The target is PTS sugar transporter subunit IIB from Actinomycetota, possibly a single domain of it: MKIIAVCGMGIGTSVLLKMNAEKVLETLGVSAEVQAADISKAKVDGPSADIILTTPELVYQLEKMPGKIVAIDHVFDLVEIREKLSAALS

The starting binder is a 120-residue nanobody: DVQLVESGGGLVQAGGSLGLSCAASGTIFPDNYVGWYRQAPGKQREMVATSLDEGEIDYADSAKGRFTISRDNAKNTVYLQMNSLKPEDTAVYYCNYIEIYPDYTGKEYWGQGTQVTVSS

Predicted complex (target, then binder):
Amino acid sequence: MKIIAVCGMGIGTSVLLKMNAEKVLETLGVSAEVQAADISKAKVDGPSADIILTTPELVYQLEKMPGKIVAIDHVFDLVEIREKLSAALS
Amino acid sequence: DVQLVESGGGLVQAGGSLGLSCAASGTIFPDNYVGWYRQAPGKQREMVATSLDEGEIDYADSAKGRFTISRDNAKNTVYLQMNSLKPEDTAVYYCNYIEIYPDYTGKEYWGQGTQVTVSS
Repeated sequence: MKIIAVCGMGIGTSVLLKMNAEKVLETLGVSAEVQAADISKAKVDGPSADIILTTPELVYQLEKMPGKIVAIDHVFDLVEIREKLSAALS
Repeated sequence: DVQLVESGGGLVQAGGSLGLSCAASGTIFPDNYVGWYRQAPGKQREMVATSLDEGEIDYADSAKGRFTISRDNAKNTVYLQMNSLKPEDTAVYYCNYIEIYPDYTGKEYWGQGTQVTVSS
């Protein structure tokens, strides 16, 4: 399983989203590769991803990707990330 | 390795103020996230304030208007100024530091915490 984490606020925020997603996946017992990306890389690699974990302002740029688009409002909120990732994985 | 040491905790009366600091040894903060978290007895650790290297600052709703995060990169130190303290602010406060690397990875560090007690 491949997940792309992309945030419009810069590469540091994409890395934070990736790291928090990895924490959530560990607590769920799910094995997945999570990659942080900027929007340009996410558009190139997105067709190969099962989930694109992003923020609301980027959704319309990624909505045509074949995988699931998951929008996270608060990248520091592990409860939100857990709820939305669990729903996408079920 | 980076080592984080929090200080400034203590006992304070409700309505009072307290300043916390977190000194980082070893590593400079070029591309980084710093934050303050707290954990009250029997509760989960919660975010209080965060600062990204580009000046983006976020506060928990419970901290907005009362708490201020700031940084002194020359001293490798991050601060949390807490004003208008309430008994529900009683917790162990931890600083969190994440180094962000050009290869799209990061490394997370936590301090050992400092106790803040607010009496009514």

The site is a largely nonpolar patch formed by the target's helical residues Ile11, Gly12, Thr13, Val15, Leu16, Lys18, Met19 and Lys23, with Met9 and Phe76 in loops and Ala36 on a strand. The nanobody initially meets it with Tyr33 in CDR1, Thr50 and Glu56 in CDR2, and Ile98, Ile100, Tyr104 and Glu108 in CDR3. Numbering is sequential along each chain, with no antibody scheme. All structures and binding effects here are computed, and only experiments could confirm them.

## Step 1: positions 33 and 56

With lysine in place of the binder's Tyr33 and tyrosine in place of Glu56, predicted binding is essentially unchanged. Lys33 still touches the target's Leu16 but loses Phe76, which the binder's Leu52 picks up, and Tyr56 rests on Met9 as the glutamate did. Losses and gains may cancel. The starting sequence remains the working design.

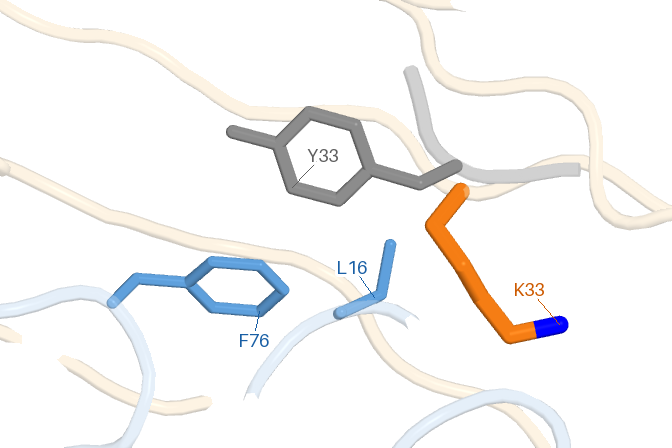
Lysine in place of Tyr33 near target Leu16 and Phe76, with the old side chain gray, the new one orange and the target blue. Each close-up shows one of several predicted models, with close polar atoms joined by dashes; the description keeps to bonds found in a majority of the models.

## Step 2: positions 106 and 108

Serines in place of both Gly106 and Glu108 make predicted binding much weaker. In the working design, Gly106 grazes the target's Val15 and Met19, while Glu108 forms a salt bridge with Lys23. Serine cannot supply that charge, a plausible cost, but the variant has no reliable placement to check. Both substitutions are dropped.

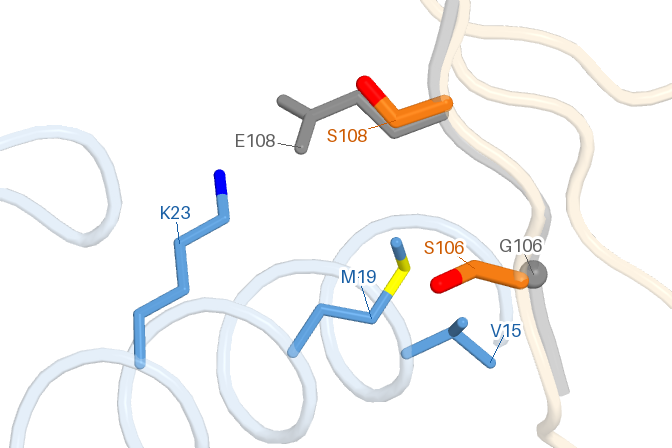
Serines in place of Gly106 and Glu108, laid onto the earlier pose, with target Val15, Met19 and Lys23.

## Step 3: positions 105 and 106

Tyrosine in place of Thr105, with asparagine in place of Gly106, is predicted to destabilize the complex. The original residues only brush the target, Thr105 at Val15 and Lys18. Larger side chains might crowd this stretch of CDR3, though the new pose is too uncertain to tell. Neither is kept.

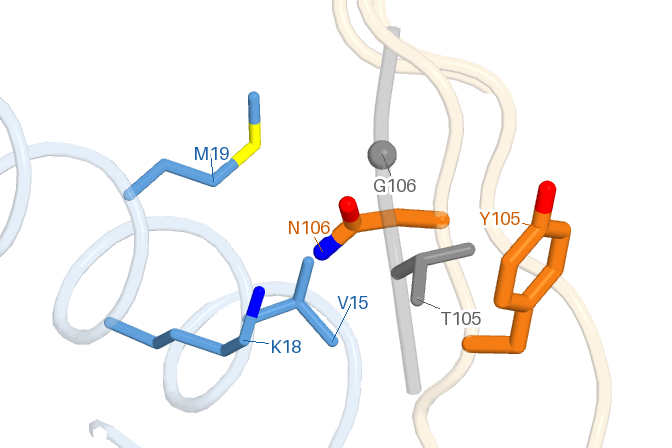
Tyrosine in place of Thr105 and asparagine in place of Gly106, with target Val15, Lys18 and Met19.

## Step 4: positions 56 and 98

Predicted binding is weaker with methionine in place of Glu56 and tryptophan in place of Ile98. Glu56 lies against the target's Met9, and Ile98 against Leu16 and Met19. Tryptophan is also hydrophobic, but its broad rings may not fit an isoleucine's space. No dependable pose emerges, and the working design stands.

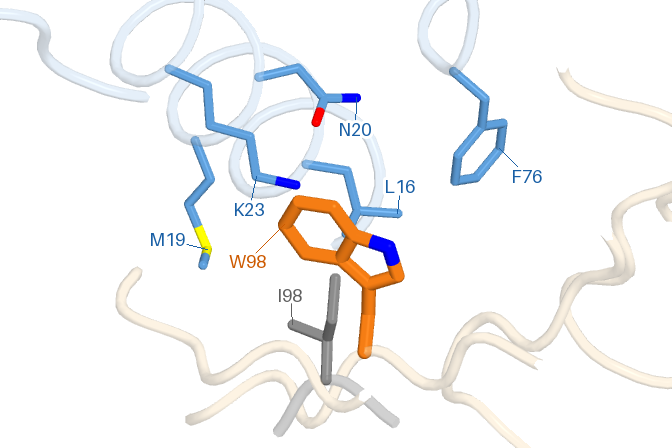
Tryptophan in place of Ile98, with target Leu16, Met19, Asn20, Lys23 and Phe76.

## Step 5: positions 50 and 104

Aspartate in place of Thr50 and lysine in place of Tyr104 weaken predicted binding. Thr50 sits on the target's Phe76. Tyr104 covers Ile11, Ala36 and Ala37, and its backbone forms a hydrogen bond with Lys18. The variant's placement is uncertain, but both substitutions would bring charge to nonpolar contacts, where shedding water is costly. They are discarded.

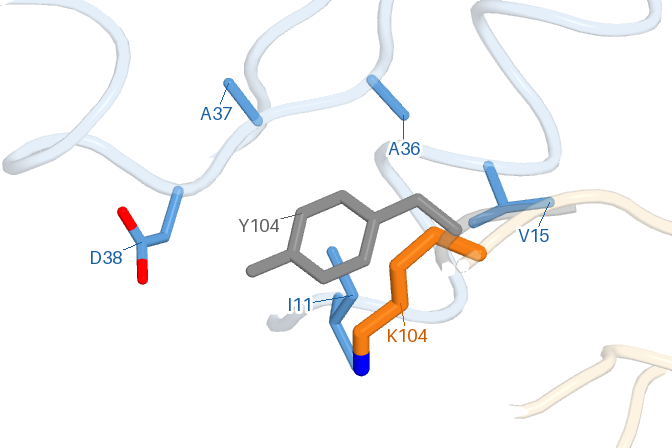
Lysine in place of Tyr104, laid onto the earlier pose, with target Ile11, Val15, Ala36, Ala37 and Asp38.

## Step 6: positions 105 and 107

Isoleucine in place of Thr105 and valine in place of Lys107 are predicted to destabilize the complex greatly. Like Thr105, Lys107 hardly reaches the target, just skimming Met19. Such faint contacts don't explain the loss, and the variant yields no trustworthy pose. The working design is unchanged.

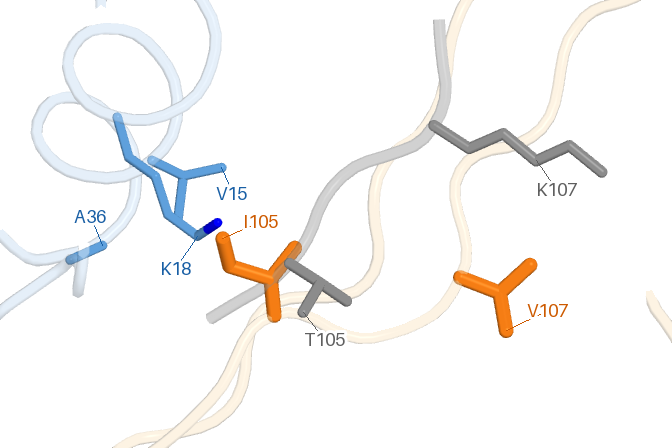
Isoleucine in place of Thr105 and valine in place of Lys107, with target Val15, Lys18 and Ala36.

## Step 7: positions 58 and 105

Glutamates in place of Asp58 and Thr105 leave predicted binding about level. The nanobody, however, docks differently. Asp58 had no consistent contact, whereas Glu58 pairs with the target's Lys18 and leans on Met19, close to the like charge of Glu22. Glu105 now grazes His74 and Phe76. Repulsion may offset the new salt bridge, although the altered pose complicates any comparison. Neither goes forward.

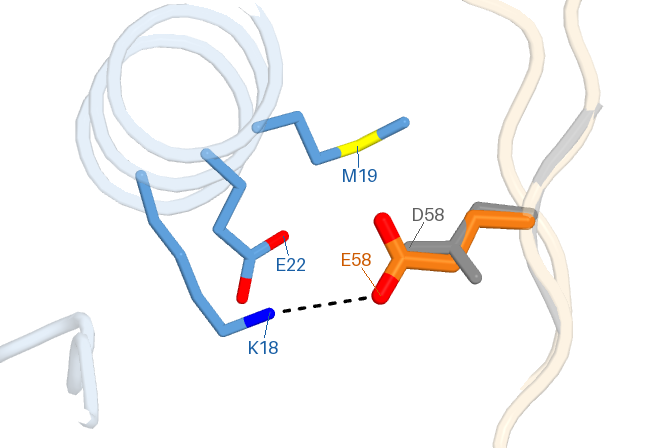
Glutamate in place of Asp58, with the old binder laid onto the new pose, near target Lys18, Met19 and Glu22.

## Step 8: positions 100 and 106

Phenylalanine in place of Ile100, together with leucine in place of Gly106, gives weaker predicted binding. Ile100 nestles against the target's Gly12 and Val15. Both replacements add bulk near Val15, so crowding is possible, but there is no credible pose to confirm it. The pair is set aside.

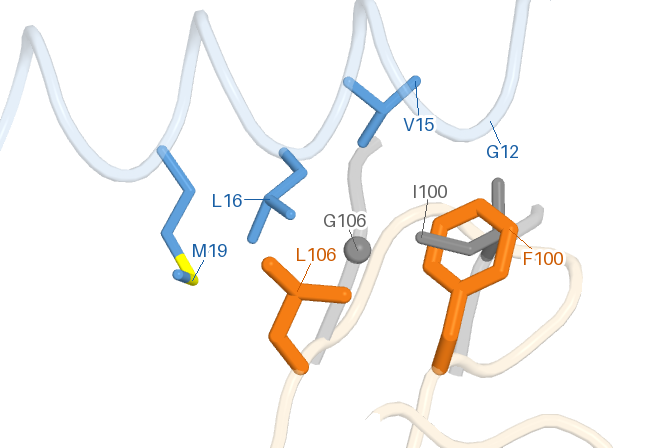
Phenylalanine in place of Ile100 and leucine in place of Gly106, with target Gly12, Val15, Leu16 and Met19.

## Step 9: positions 98 and 105

The complex is predicted to be destabilized by leucine in place of Ile98 and tyrosine in place of Thr105. Leucine keeps the nonpolar character suited to the target's Leu16 and Met19 but branches differently. Tyr105 also featured in the weaker variant of step 3, so either could be responsible. The pose is unresolved, and neither is retained.

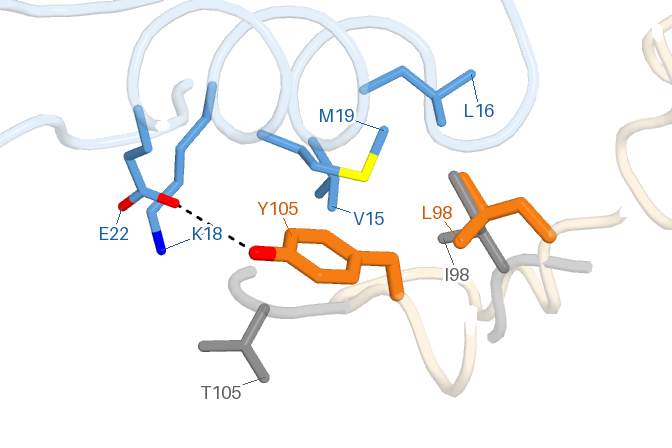
Leucine in place of Ile98 and tyrosine in place of Thr105, with target Val15, Leu16, Lys18, Met19 and Glu22.

## Step 10: positions 52 and 105

With threonine in place of Leu52 and methionine in place of Thr105, predicted binding is far weaker. Leu52 only skims the target's Thr13, and the variant cannot be placed with confidence, so contacts offer little explanation. The starting sequence stays.

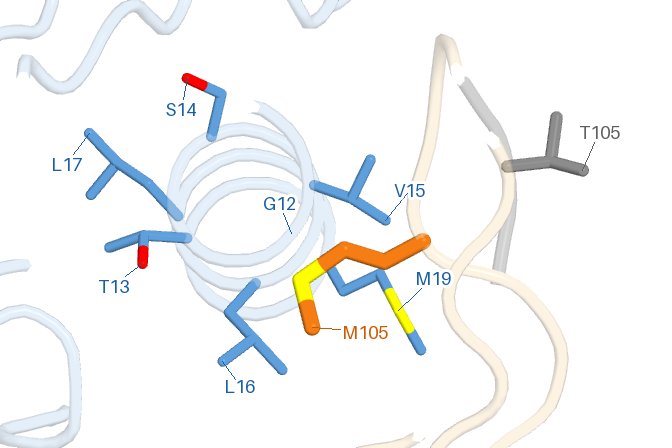
Methionine in place of Thr105, laid onto the earlier pose, with target Gly12 through Leu17 and Met19.

## Step 11: positions 98 and 104

Glutamate in place of Ile98 and serine in place of Tyr104 are predicted to destabilize the complex severely. No reliable pose results. Presumably a charge is unwelcome against the target's Leu16 and Met19, and serine is too small to cover Ile11 and Ala36. Both are rejected.

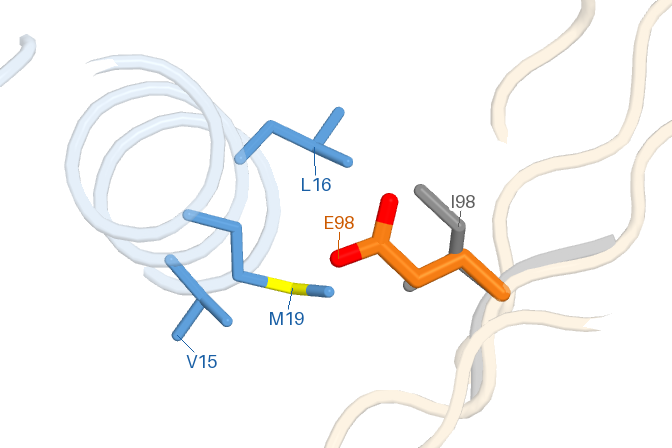
Glutamate in place of Ile98, laid onto the earlier pose, with target Val15, Leu16 and Met19.

## Step 12: positions 33 and 58

Phenylalanine in place of Tyr33 and tryptophan in place of Asp58 make predicted binding much stronger. Phe33 keeps the target's Leu16 and Phe76 and adds Gly12 and Thr13, perhaps settling closer without the hydroxyl. Trp58 spreads across Met9, Thr13 and Phe76, where aspartate had no lasting contact. The binder's Ile98 loses Leu16, but the wider aromatic coverage probably outweighs that. The two substitutions share the credit, and both enter the working design.

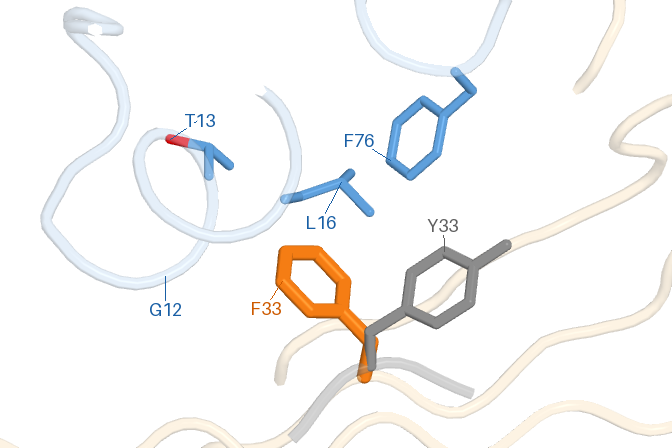
Phenylalanine in place of Tyr33, with target Gly12, Thr13, Leu16 and Phe76.

## Step 13: positions 33 and 101

Predicted binding becomes far weaker with leucine in place of Phe33 and methionine in place of Tyr101. Leu33 holds only the target's Leu16, giving up Gly12, Thr13 and Phe76, and Met101 loses the tyrosine's light touch on Ile11. Elsewhere, the binder's Glu56 gains Met9, Glu108 gains Met19, and Tyr104 loses Ala37. Reduced coverage at 33 is a likely contributor, though it is not isolated. Phe33 and Tyr101 stay.

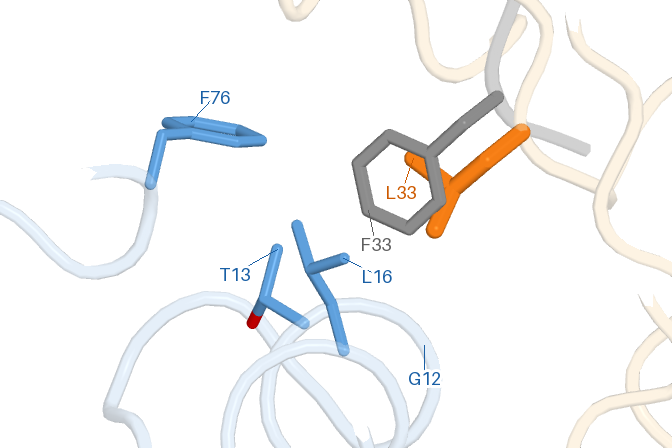
Leucine in place of Phe33, with target Gly12, Thr13, Leu16 and Phe76.

## Step 14: positions 98 and 106

Leucine in place of Ile98 and alanine in place of Gly106 are predicted to destabilize the complex sharply. Yet Leu98 keeps the target's Met19 and adds Leu16, while Ala106 brushes Val15 and Met19 as before. The contacts don't account for this result. Every variant replacing Gly106 has weaker predicted binding, so the loop may need glycine's backbone freedom, but each carries a second change. Neither substitution is adopted.

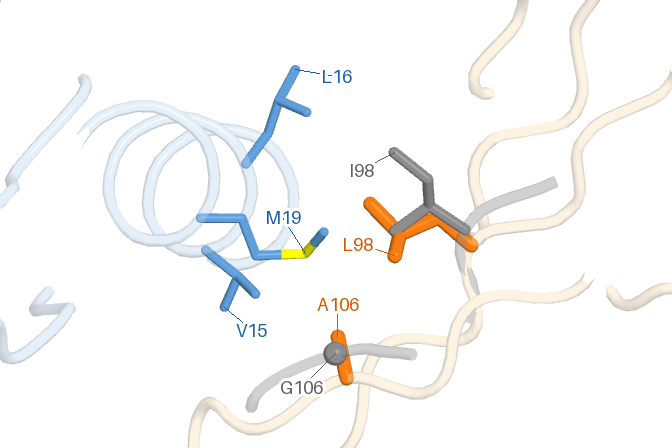
Leucine in place of Ile98 and alanine in place of Gly106, with target Val15, Leu16 and Met19.

## Step 15: positions 53 and 100

Asparagine in place of Asp53, with leucine in place of Ile100, is predicted to stabilize the complex. Position 53 has no persistent target contact either way, Leu100 meets the same Gly12 and Val15, and the binder's Tyr104 loses Ala37. The contacts leave the gain unexplained, though a subtly better fit or the removed charge could contribute. Both join the working design.

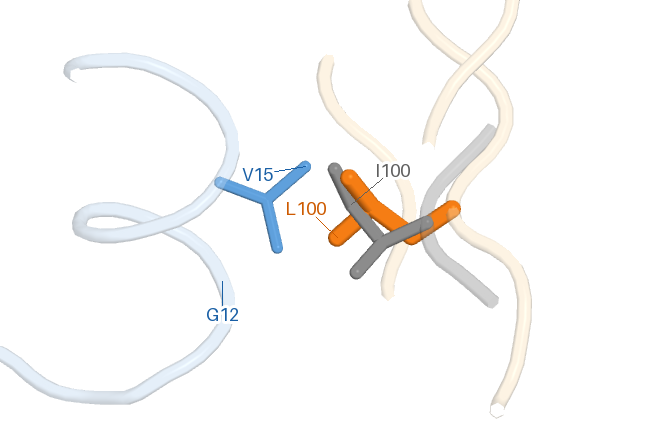
Leucine in place of Ile100, with target Gly12 and Val15.

## Step 16: positions 105 and 108

Serine in place of Thr105 and lysine in place of Glu108 leave predicted binding much weaker. Thr105 only grazes the target's Val15, but Glu108 pairs with Lys23, and lysine would turn that attraction into repulsion. This reading agrees with step 2, although the variant again lacks a dependable pose. Both are dropped.

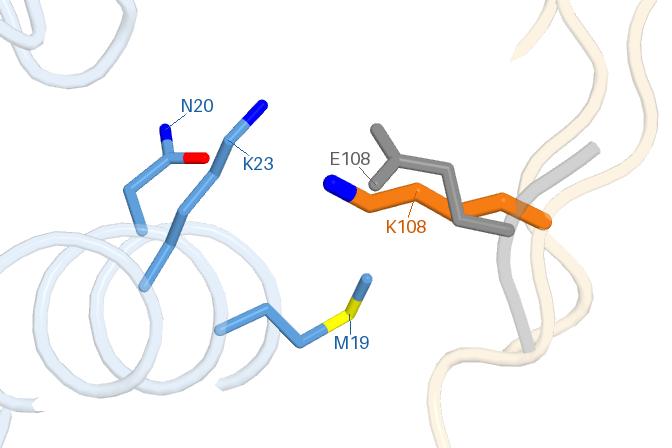
Lysine in place of Glu108, with target Met19, Asn20 and Lys23.

## The final design

The best design overall comes from step 15 and carries Phe33, Asn53, Trp58 and Leu100: DVQLVESGGGLVQAGGSLGLSCAASGTIFPDNFVGWYRQAPGKQREMVATSLNEGEIWYADSAKGRFTISRDNAKNTVYLQMNSLKPEDTAVYYCNYIELYPDYTGKEYWGQGTQVTVSS

Its predicted binding is much stronger than that of the start, with moderate confidence in the modelled interface.

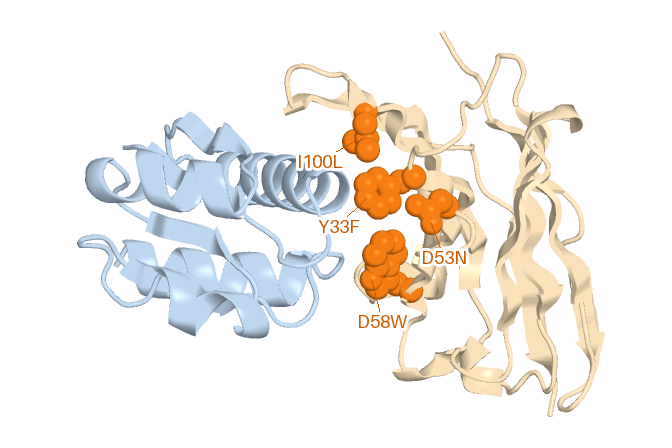
The final complex, with the target pale blue, the binder pale orange and side chains that differ from the start as orange spheres.

The predictions favor broad nonpolar coverage of this target, with aromatic rings at binder positions 33 and 58. Phe33 lies on the target's Gly12, Thr13 and Leu16, and Trp58 on Met9, Thr13 and Phe76. The binder's Thr50 and framework Met47 also meet Phe76, and framework Gln44 reaches Val79 on a target helix. In CDR3, they favor medium-sized aliphatic side chains, with Ile98 on Met19 and Leu100 on Gly12 and Val15, plus the ring of Tyr104 over Ile11 and Ala36 and an acid at 108 facing Lys23.

They disfavor charge at binder positions 50, 98 and 104, large rings at 98 and 100, and loss of the acid at 108. Thr105 and Gly106 also look best left alone despite their faint contacts. Since every substitution comes paired with another, each of these preferences is an inference.